# Mutating a nanobody against a DUF503 domain-containing protein

The target is a DUF503 domain-containing protein from *Anaerobium acetethylicum*.

Target sequence: MVTGTAKITMYAPWVHSLKEKRMIVKSVCAKVRNKFNVSISEVEEQDTHQSIVLGLACVTGDAAFADRVIDHVLNFIEEITEAEIVDVKRELL

Starting nanobody, numbered sequentially along the chain: QVQLVESGGGLVQPGRSLRLSCAASGYTISKDPAAWYRQAPGKQRELVASILSKGRTSYADSVKGRFTISRDNGKNTVYLQMNSLKPEDTAVYYCNVDYPGYWGQGTQVTVSS

This is the structural model for those sequences.
């Protein structure tokens, strides 16, 4: 059993309210969950306007597959939002 | 019919360089992540490097600063430039695209004195 995790830090410089930020977070997380069999949610910086920190997890039988899932989720996030990914910390457990 | 053909492997001395290529046919790679994996005898296949469609790259700690992944969407090809090769880099190298993924047959890289 392999657990793939990623902490994804994003920056949205045009965002001027927590309401606007939370709409982006809700939209991104919903779209990711709809396309991939993963857990994803905002895990840090919930009270800041322009910083978004998402936690991502998947469970697989194969380390190579876990890596591919994480890369495809990251690729999809870059496709569906203008918020810039500025850091990714990933780990296979 | 999707085919991935890895090339550029060989036997080299430590400290030398190789450039691996992965040519894709029957599938357009431009919108998907691509990756290089390697598998040494008796070990599990491990991620070496990946590149996202918009160019974000990621590397295994053991190869950071020595290896560079890139792609040429016009040639439908993914590359791995491997510099400062070490005996520990000896493995069969595989490229992977798409999800759950298409895999090539692999190219052998051997680094030995």
């Amino acid at each position: 059993m392999v657990t793939g995790t990623a902490k994804i830090t994003m920056y949205a410089p045009w965002v001027h309210s927590l309401k606007e930020k939370r709409m982006i977070v809700k939209s991104v997380c919903a779209k990711v969950r709809n396309k991939f069999n993963v857990s994803i949610s905002e895990v840090e910086e919930q009270d800041t306007h322009q910083s978004i920190v998402l936690g991502l997890a998947c469970v697989t039988g194969d380390a190579a597959f876990a890596d591919r899932v994480i890369d495809h989720v990251l690729n999809f996030i870059e496709e569906i939002t203008e918020a810039e990914i500025v850091d990714v910390k990933r780990e296979l457990l | 019919q999707v085919q991935l053909v890895e090339s550029g492997g060989g036997l080299v001395q430590p400290g030398r360089s190789l450039r691996l290529s992965c040519a894709a046919s029957g599938y357009t790679i431009s919108k998907d992540p691509a990756a290089w994996y390697r598998q040494a005898p008796g070990k599990q296949r491990e991620l070496v490097a990946s590149i996202l469609s918009k160019g974000r790259t990621s590397y295994a700690d053991s190869v950071k600063g020595r290896f560079t992944i890139s792609r040429d969407n016009g040639k439908n090809t993914v590359y791995l430039q491997m510099n400062s090769l070490k005996p520990e880099d000896t493995a069969v190298y595989y490229c992977n695209v798409d999800y759950p993924g298409y895999w090539g047959q692999g190219t052998q890289v051997t680094v030995s004195s």

Every structure and binding effect described here is computed rather than measured.

## Leu52 to Glu

The first candidate changes Leu52 in the binder's CDR2, which lies against target Asp71, Leu74 and Asn75. With Glu here, predicted affinity falls sharply, and we keep Leu. The model finds no reliable pose, but the chemistry suggests a cause: a carboxylate replaces a hydrophobic contact close to the target's acidic Asp71 and Glu78.

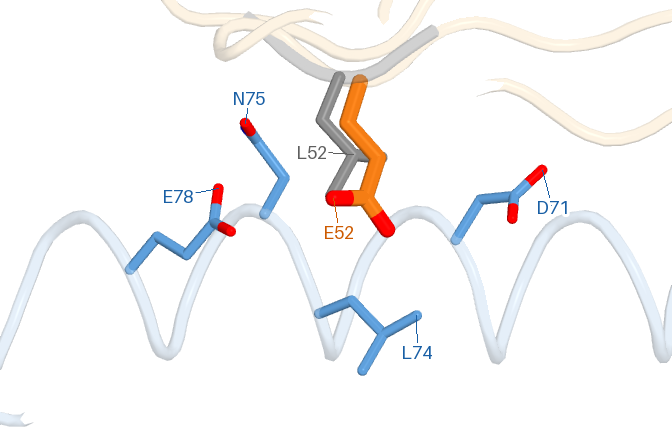
Leu52 to Glu near Asp71, Leu74, Asn75 and Glu78, with the old side chain gray, the new one orange and target residues blue. These views use one predicted model apiece and draw its polar contacts as dashes; some don't hold up in repeat predictions, and the text doesn't count them.

## Ser53 to Trp

Next door, Ser53 hydrogen-bonds to target Asn75 through both backbone and side chain. The Trp candidate is predicted to underperform the running best and is dropped. Only the backbone bond survives, so the indole apparently offers nothing to replace the small hydroxyl.

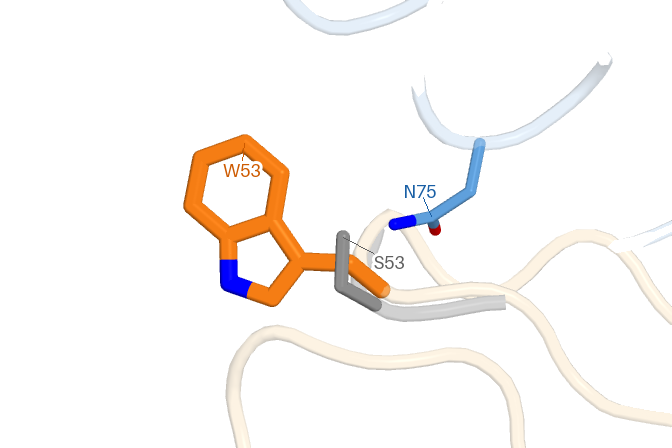
Ser53 to Trp beside target Asn75.

## Lys31 to Ser

Lys31, in CDR1, also bonds to target Asn75, but only through its backbone. Built into the running best, Ser loosens modelled binding, so Lys stays. The backbone bond is still there, and the contacts leave the loss unexplained.

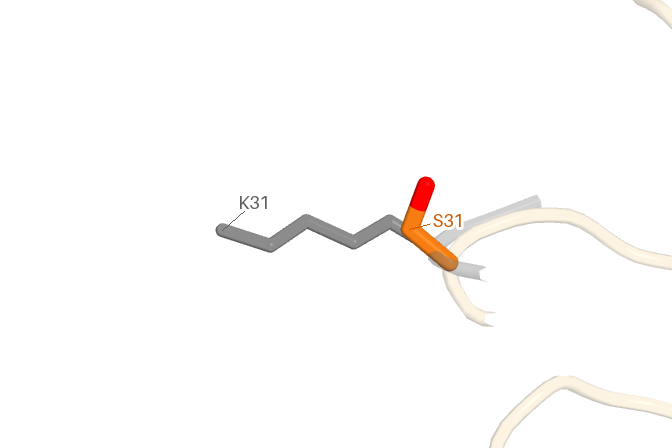
Lys31 to Ser, with no target residue near enough to be drawn.

## Arg56 to Tyr

Arg56 in CDR2 forms a salt bridge with target Glu78, rests on Ile85 and bonds to that residue's backbone. According to the model, Tyr probably enhances recognition, and this candidate becomes the running best.

The tyrosine lies along target Ile85, Asp87 and Val88 and bonds to the Val88 backbone. Binder Leu52 picks up Glu78, while framework Tyr37 loses its bond to the target's Ala64 backbone. In this background, the broader contact may make up for the salt bridge.

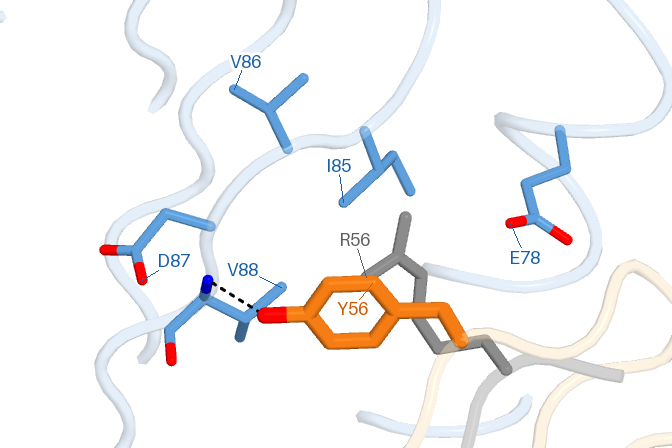
Arg56 to Tyr with target Glu78 and the stretch from Ile85 to Val88.

## Pro33 to Val and Tyr99 to Phe

Pro33 in CDR1 sits on target Asp71, His72 and Asn75, while Tyr99 in CDR3 now touches only His72. With Val and Phe in their places, predicted affinity goes up, and both are carried forward.

Val33 keeps the proline's partners, and Phe99 contacts target Phe65, Arg68, Val69 and His72. Binder Asp98 regains a backbone bond to His72, though Lys31 loses its bond to Asn75. A ring without a hydroxyl may settle more easily on this largely hydrophobic patch, but we cannot divide the credit between the two mutations.

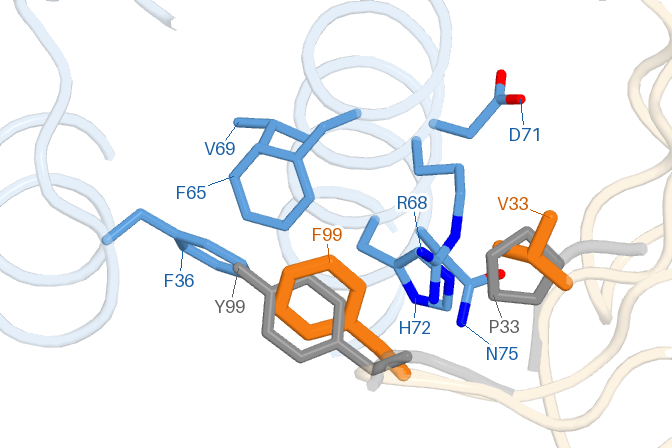
Pro33 to Val and Tyr99 to Phe among target Phe65, Arg68, Val69, Asp71, His72 and Asn75.

## Asn96 to Trp

Asn96 in CDR3 hydrogen-bonds to target Arg68. The Trp candidate does worse than the running best in the prediction and is set aside. The indole leans on Arg68 and His72, but the bond is gone. Binder Phe99 also loses Arg68 and Val69, and Pro100 loses its backbone bond to Arg68, which suggests that the bulk unseats the loop.

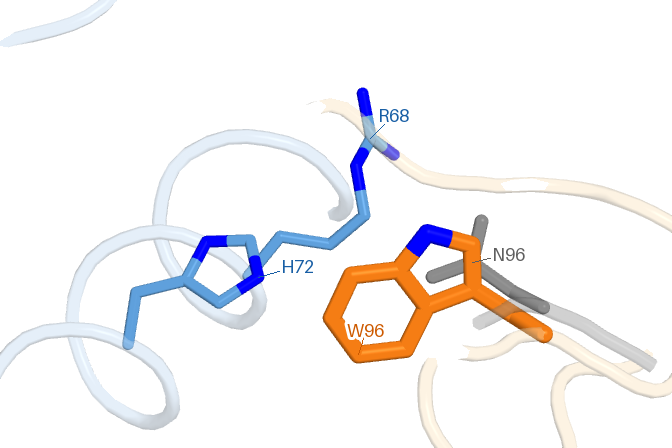
Asn96 to Trp beside target Arg68 and His72.

## Ser58 to Trp

Ser58 in CDR2 makes a hydrogen bond to target Arg90. Putting Trp here weakens computed binding, and we keep Ser. The ring does lie against Arg90, often a favorable pairing, but here it seems a poor exchange for the small polar residue.

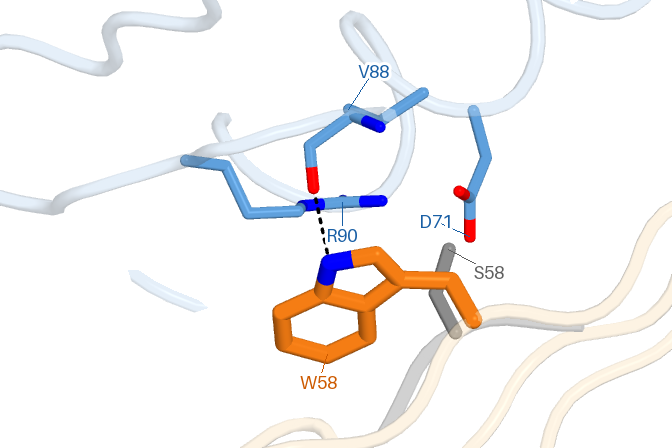
Ser58 to Trp near target Asp71, Val88 and Arg90.

## Val33 to Arg

Val33 covers target Asp71, His72 and Asn75. The model suggests that Arg severely impairs recognition, so Val remains. The arginine still touches Asp71 and His72, but it leaves Asn75 and brings its positive charge close to target Arg68. Repulsion and excess length are both plausible causes, and binder Ser58 loses its bond to Arg90 as well.

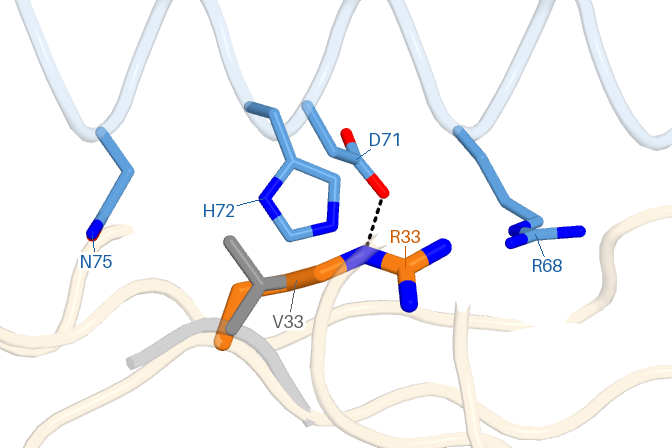
Val33 to Arg among target Arg68, Asp71, His72 and Asn75.

## Leu52 to Gly

In the running best, Leu52 rests on target Leu74 and Asn75. With Gly, predicted affinity drops steeply, no dependable pose emerges, and the mutation is discarded. Glycine adds no charge, so this position seems to need a side chain covering the helix surface, and perhaps steadying the loop.

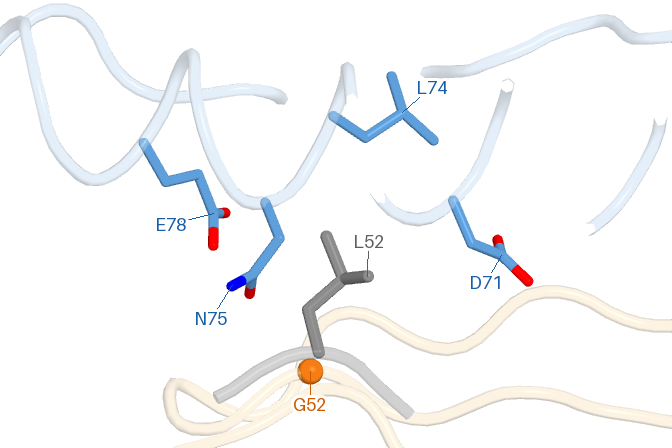
Leu52 to Gly, laid onto the earlier design's pose, near target Asp71, Leu74, Asn75 and Glu78.

## Ser50 to Pro and Phe99 to Leu

Ser50 in CDR2 bonds to target Asp71, and Phe99 spans target Phe65, Arg68, Val69 and His72. The candidate carrying Pro and Leu is predicted to fall far short of the running best, and neither is kept.

Pro50 touches Asp71 but cannot donate a hydrogen bond. Leu99 holds only His72, through packing and a backbone bond. Binder Tyr37 also lets go of Arg68, and Ser58 of Arg90. Either mutation could be responsible, or both.

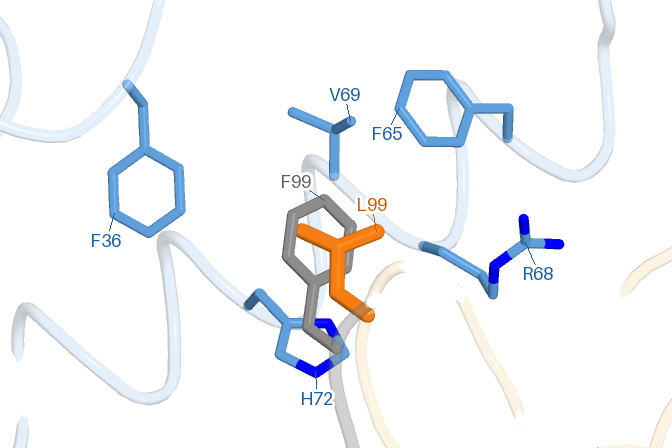
Phe99 to Leu, one of the paired mutations, with target Phe36, Phe65, Arg68, Val69 and His72.

## Leu52 to Arg

This candidate again replaces the leucine lying on target Leu74 and Asn75. Arg roughly preserves modelled binding, and the running best keeps Leu.

The arginine retains both contacts, presumably through its aliphatic stem, and adds a salt bridge to target Glu78. Binder Tyr56 meanwhile shifts toward Glu78 and off Ile85 and Val88, which may cancel any gain. Set beside Glu and Gly, this suggests that the site needs nonpolar bulk and tolerates positive charge.

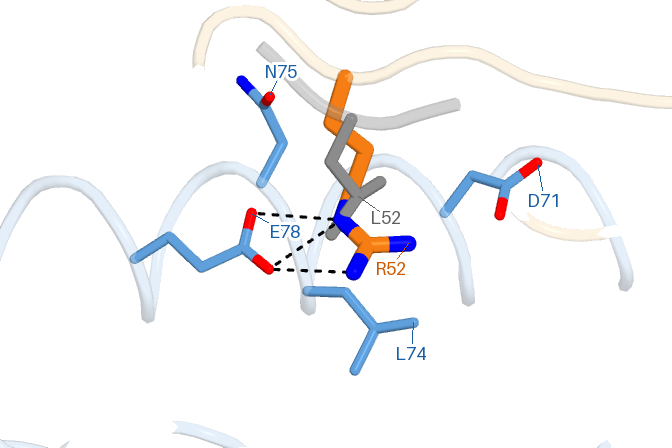
Leu52 to Arg near target Asp71, Leu74, Asn75 and Glu78.

## Ser58 to Ile

Here Ile replaces the serine bonded to target Arg90. In the model, this probably impairs recognition, so Ser stays. The isoleucine presses against Arg90 without a hydrogen bond, and nothing else changes. A branched hydrocarbon may be an awkward close neighbor for that charged side chain.

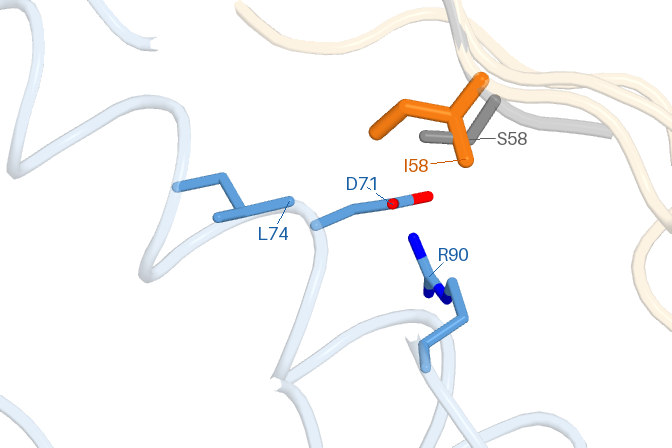
Ser58 to Ile near target Asp71, Leu74 and Arg90.

## Ser50 to Asn

Ser50, with its hydrogen bond to target Asp71, now changes on its own. With Asn, predicted affinity goes down a long way, and we keep Ser. Asn still makes the bond and also packs against Asp71, but binder Leu52 loses Asn75 and Ser58 loses Arg90. Space looks tight, so that even a modestly larger donor may displace its neighbors.

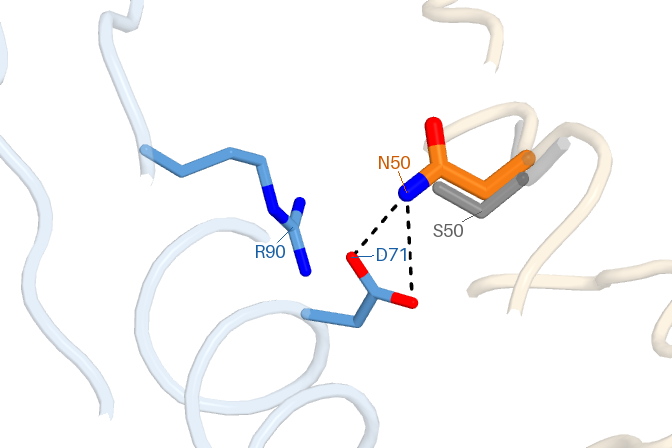
Ser50 to Asn near target Asp71 and Arg90.

## Tyr56 to Arg

Tyr56 lies along target Ile85, Asp87 and Val88, bonding to the Val88 backbone, and this mutation restores the original residue. The candidate is predicted to outperform the running best and takes its place.

Arg56 recovers the Glu78 salt bridge and its packing and backbone bond with Ile85. Binder Leu52 regains Asp71, while Phe99 loses Arg68. The opposite swap was also favored earlier, before Val33 and Phe99 arrived. The preference may depend on that background or reflect variability in the predictions; the contacts do not settle it.

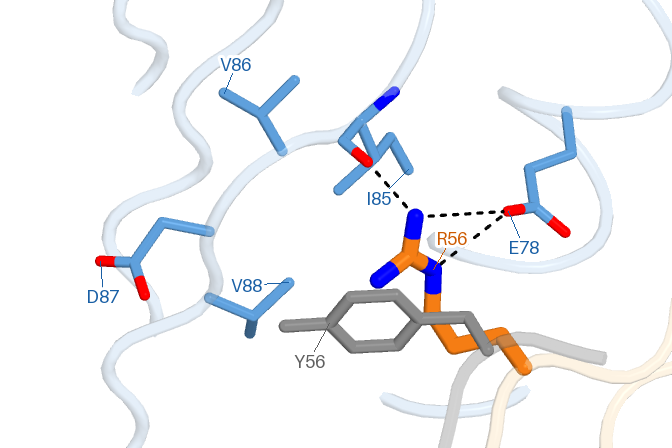
Tyr56 to Arg with target Glu78 and the stretch from Ile85 to Val88.

## Ser58 to Arg

Ser58 still bonds to target Arg90 in the new running best. Introducing Arg greatly loosens computed binding, and it is not retained. It forms salt bridges with target Asp67 and Asp71, but also lies against the like-charged Arg90. Binder Tyr37 loses its bond to the Arg68 backbone, and Leu52 loses Asp71. Repulsion and rearrangement apparently outweigh the new ion pairs.

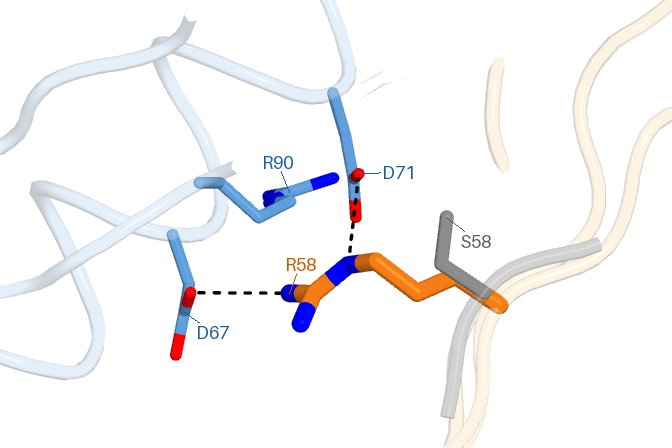
Ser58 to Arg among target Asp67, Asp71 and Arg90.

## Ser58 to Leu

Leu now takes the place of the serine bonded to target Arg90. By the model's estimate, recognition is probably left intact, and with no clear gain we keep Ser. The leucine only grazes target Asp71, Leu74 and Arg90, while binder Arg56 gains packing on Glu78 and Leu52 loses Asp71. The hydrogen bond therefore seems dispensable: Trp, Ile and Arg all press on Arg90, and that crowding may be their real cost.

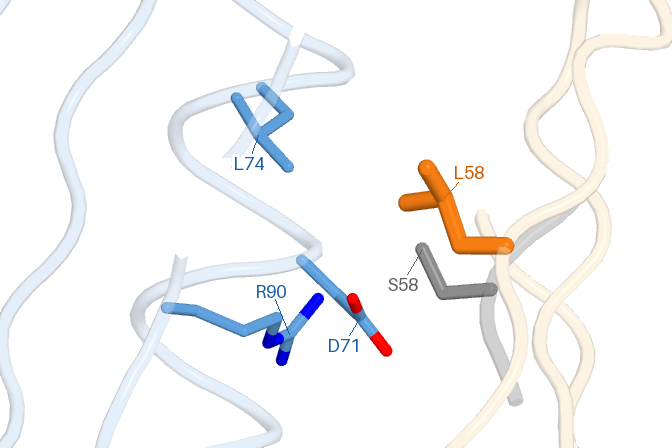
Ser58 to Leu near target Asp71, Leu74 and Arg90.

## The resulting design

The best design overall differs from the start by Pro33 to Val and Tyr99 to Phe, with position 56 back at Arg. It is predicted to bind far better than the starting nanobody, through a confidently modelled interface.

Its sequence: QVQLVESGGGLVQPGRSLRLSCAASGYTISKDVAAWYRQAPGKQRELVASILSKGRTSYADSVKGRFTISRDNGKNTVYLQMNSLKPEDTAVYYCNVDFPGYWGQGTQVTVSS

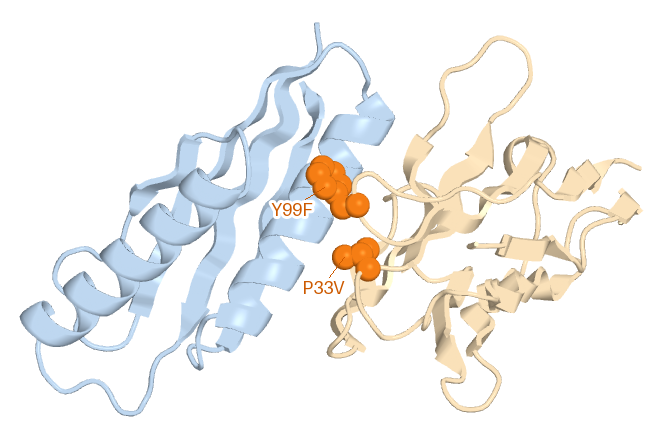
The whole final complex, with the target pale blue, the binder pale orange and the side chains that differ from the start as orange spheres.

## What this target wants from a binder

The predictions favor a binder that covers the target's helical surface from Ala64 to Glu78 and reaches the strand residues Ile85 and Arg90. Three hydrophobic binder residues sit on that surface: Val33 on Asp71, His72 and Asn75; Leu52 on Asp71, Leu74 and Asn75; and Phe99 on Phe65, Val69 and His72. Val33 and Phe99 are supported as a pair, and Arg is an acceptable alternative at 52. Framework Tyr37, Leu47 and Trp103 add contacts around target Ala64, Asp67 and Arg68, though none was varied.

Among these, the model prefers small polar side chains: binder Ser50 for target Asp71, Ser53 for Asn75 and Asn96 for Arg68. Position 56 suits a long side chain that reaches Ile85, with Arg and its Glu78 salt bridge favored once Val33 and Phe99 are present. Position 58 takes Ser or Leu, apparently because neither crowds Arg90, and Lys is preferred to Ser at 31 for unclear reasons.

The predictions argue against an acid or glycine at binder position 52, against enlarging 50, and against Trp at 53, 58 or 96. They also disfavor Ile at 58, and Arg at 33 or 58, where it approaches the target's own Arg68 or Arg90. Even a new salt bridge need not improve predicted binding when it comes with a like charge nearby or displaces existing contacts.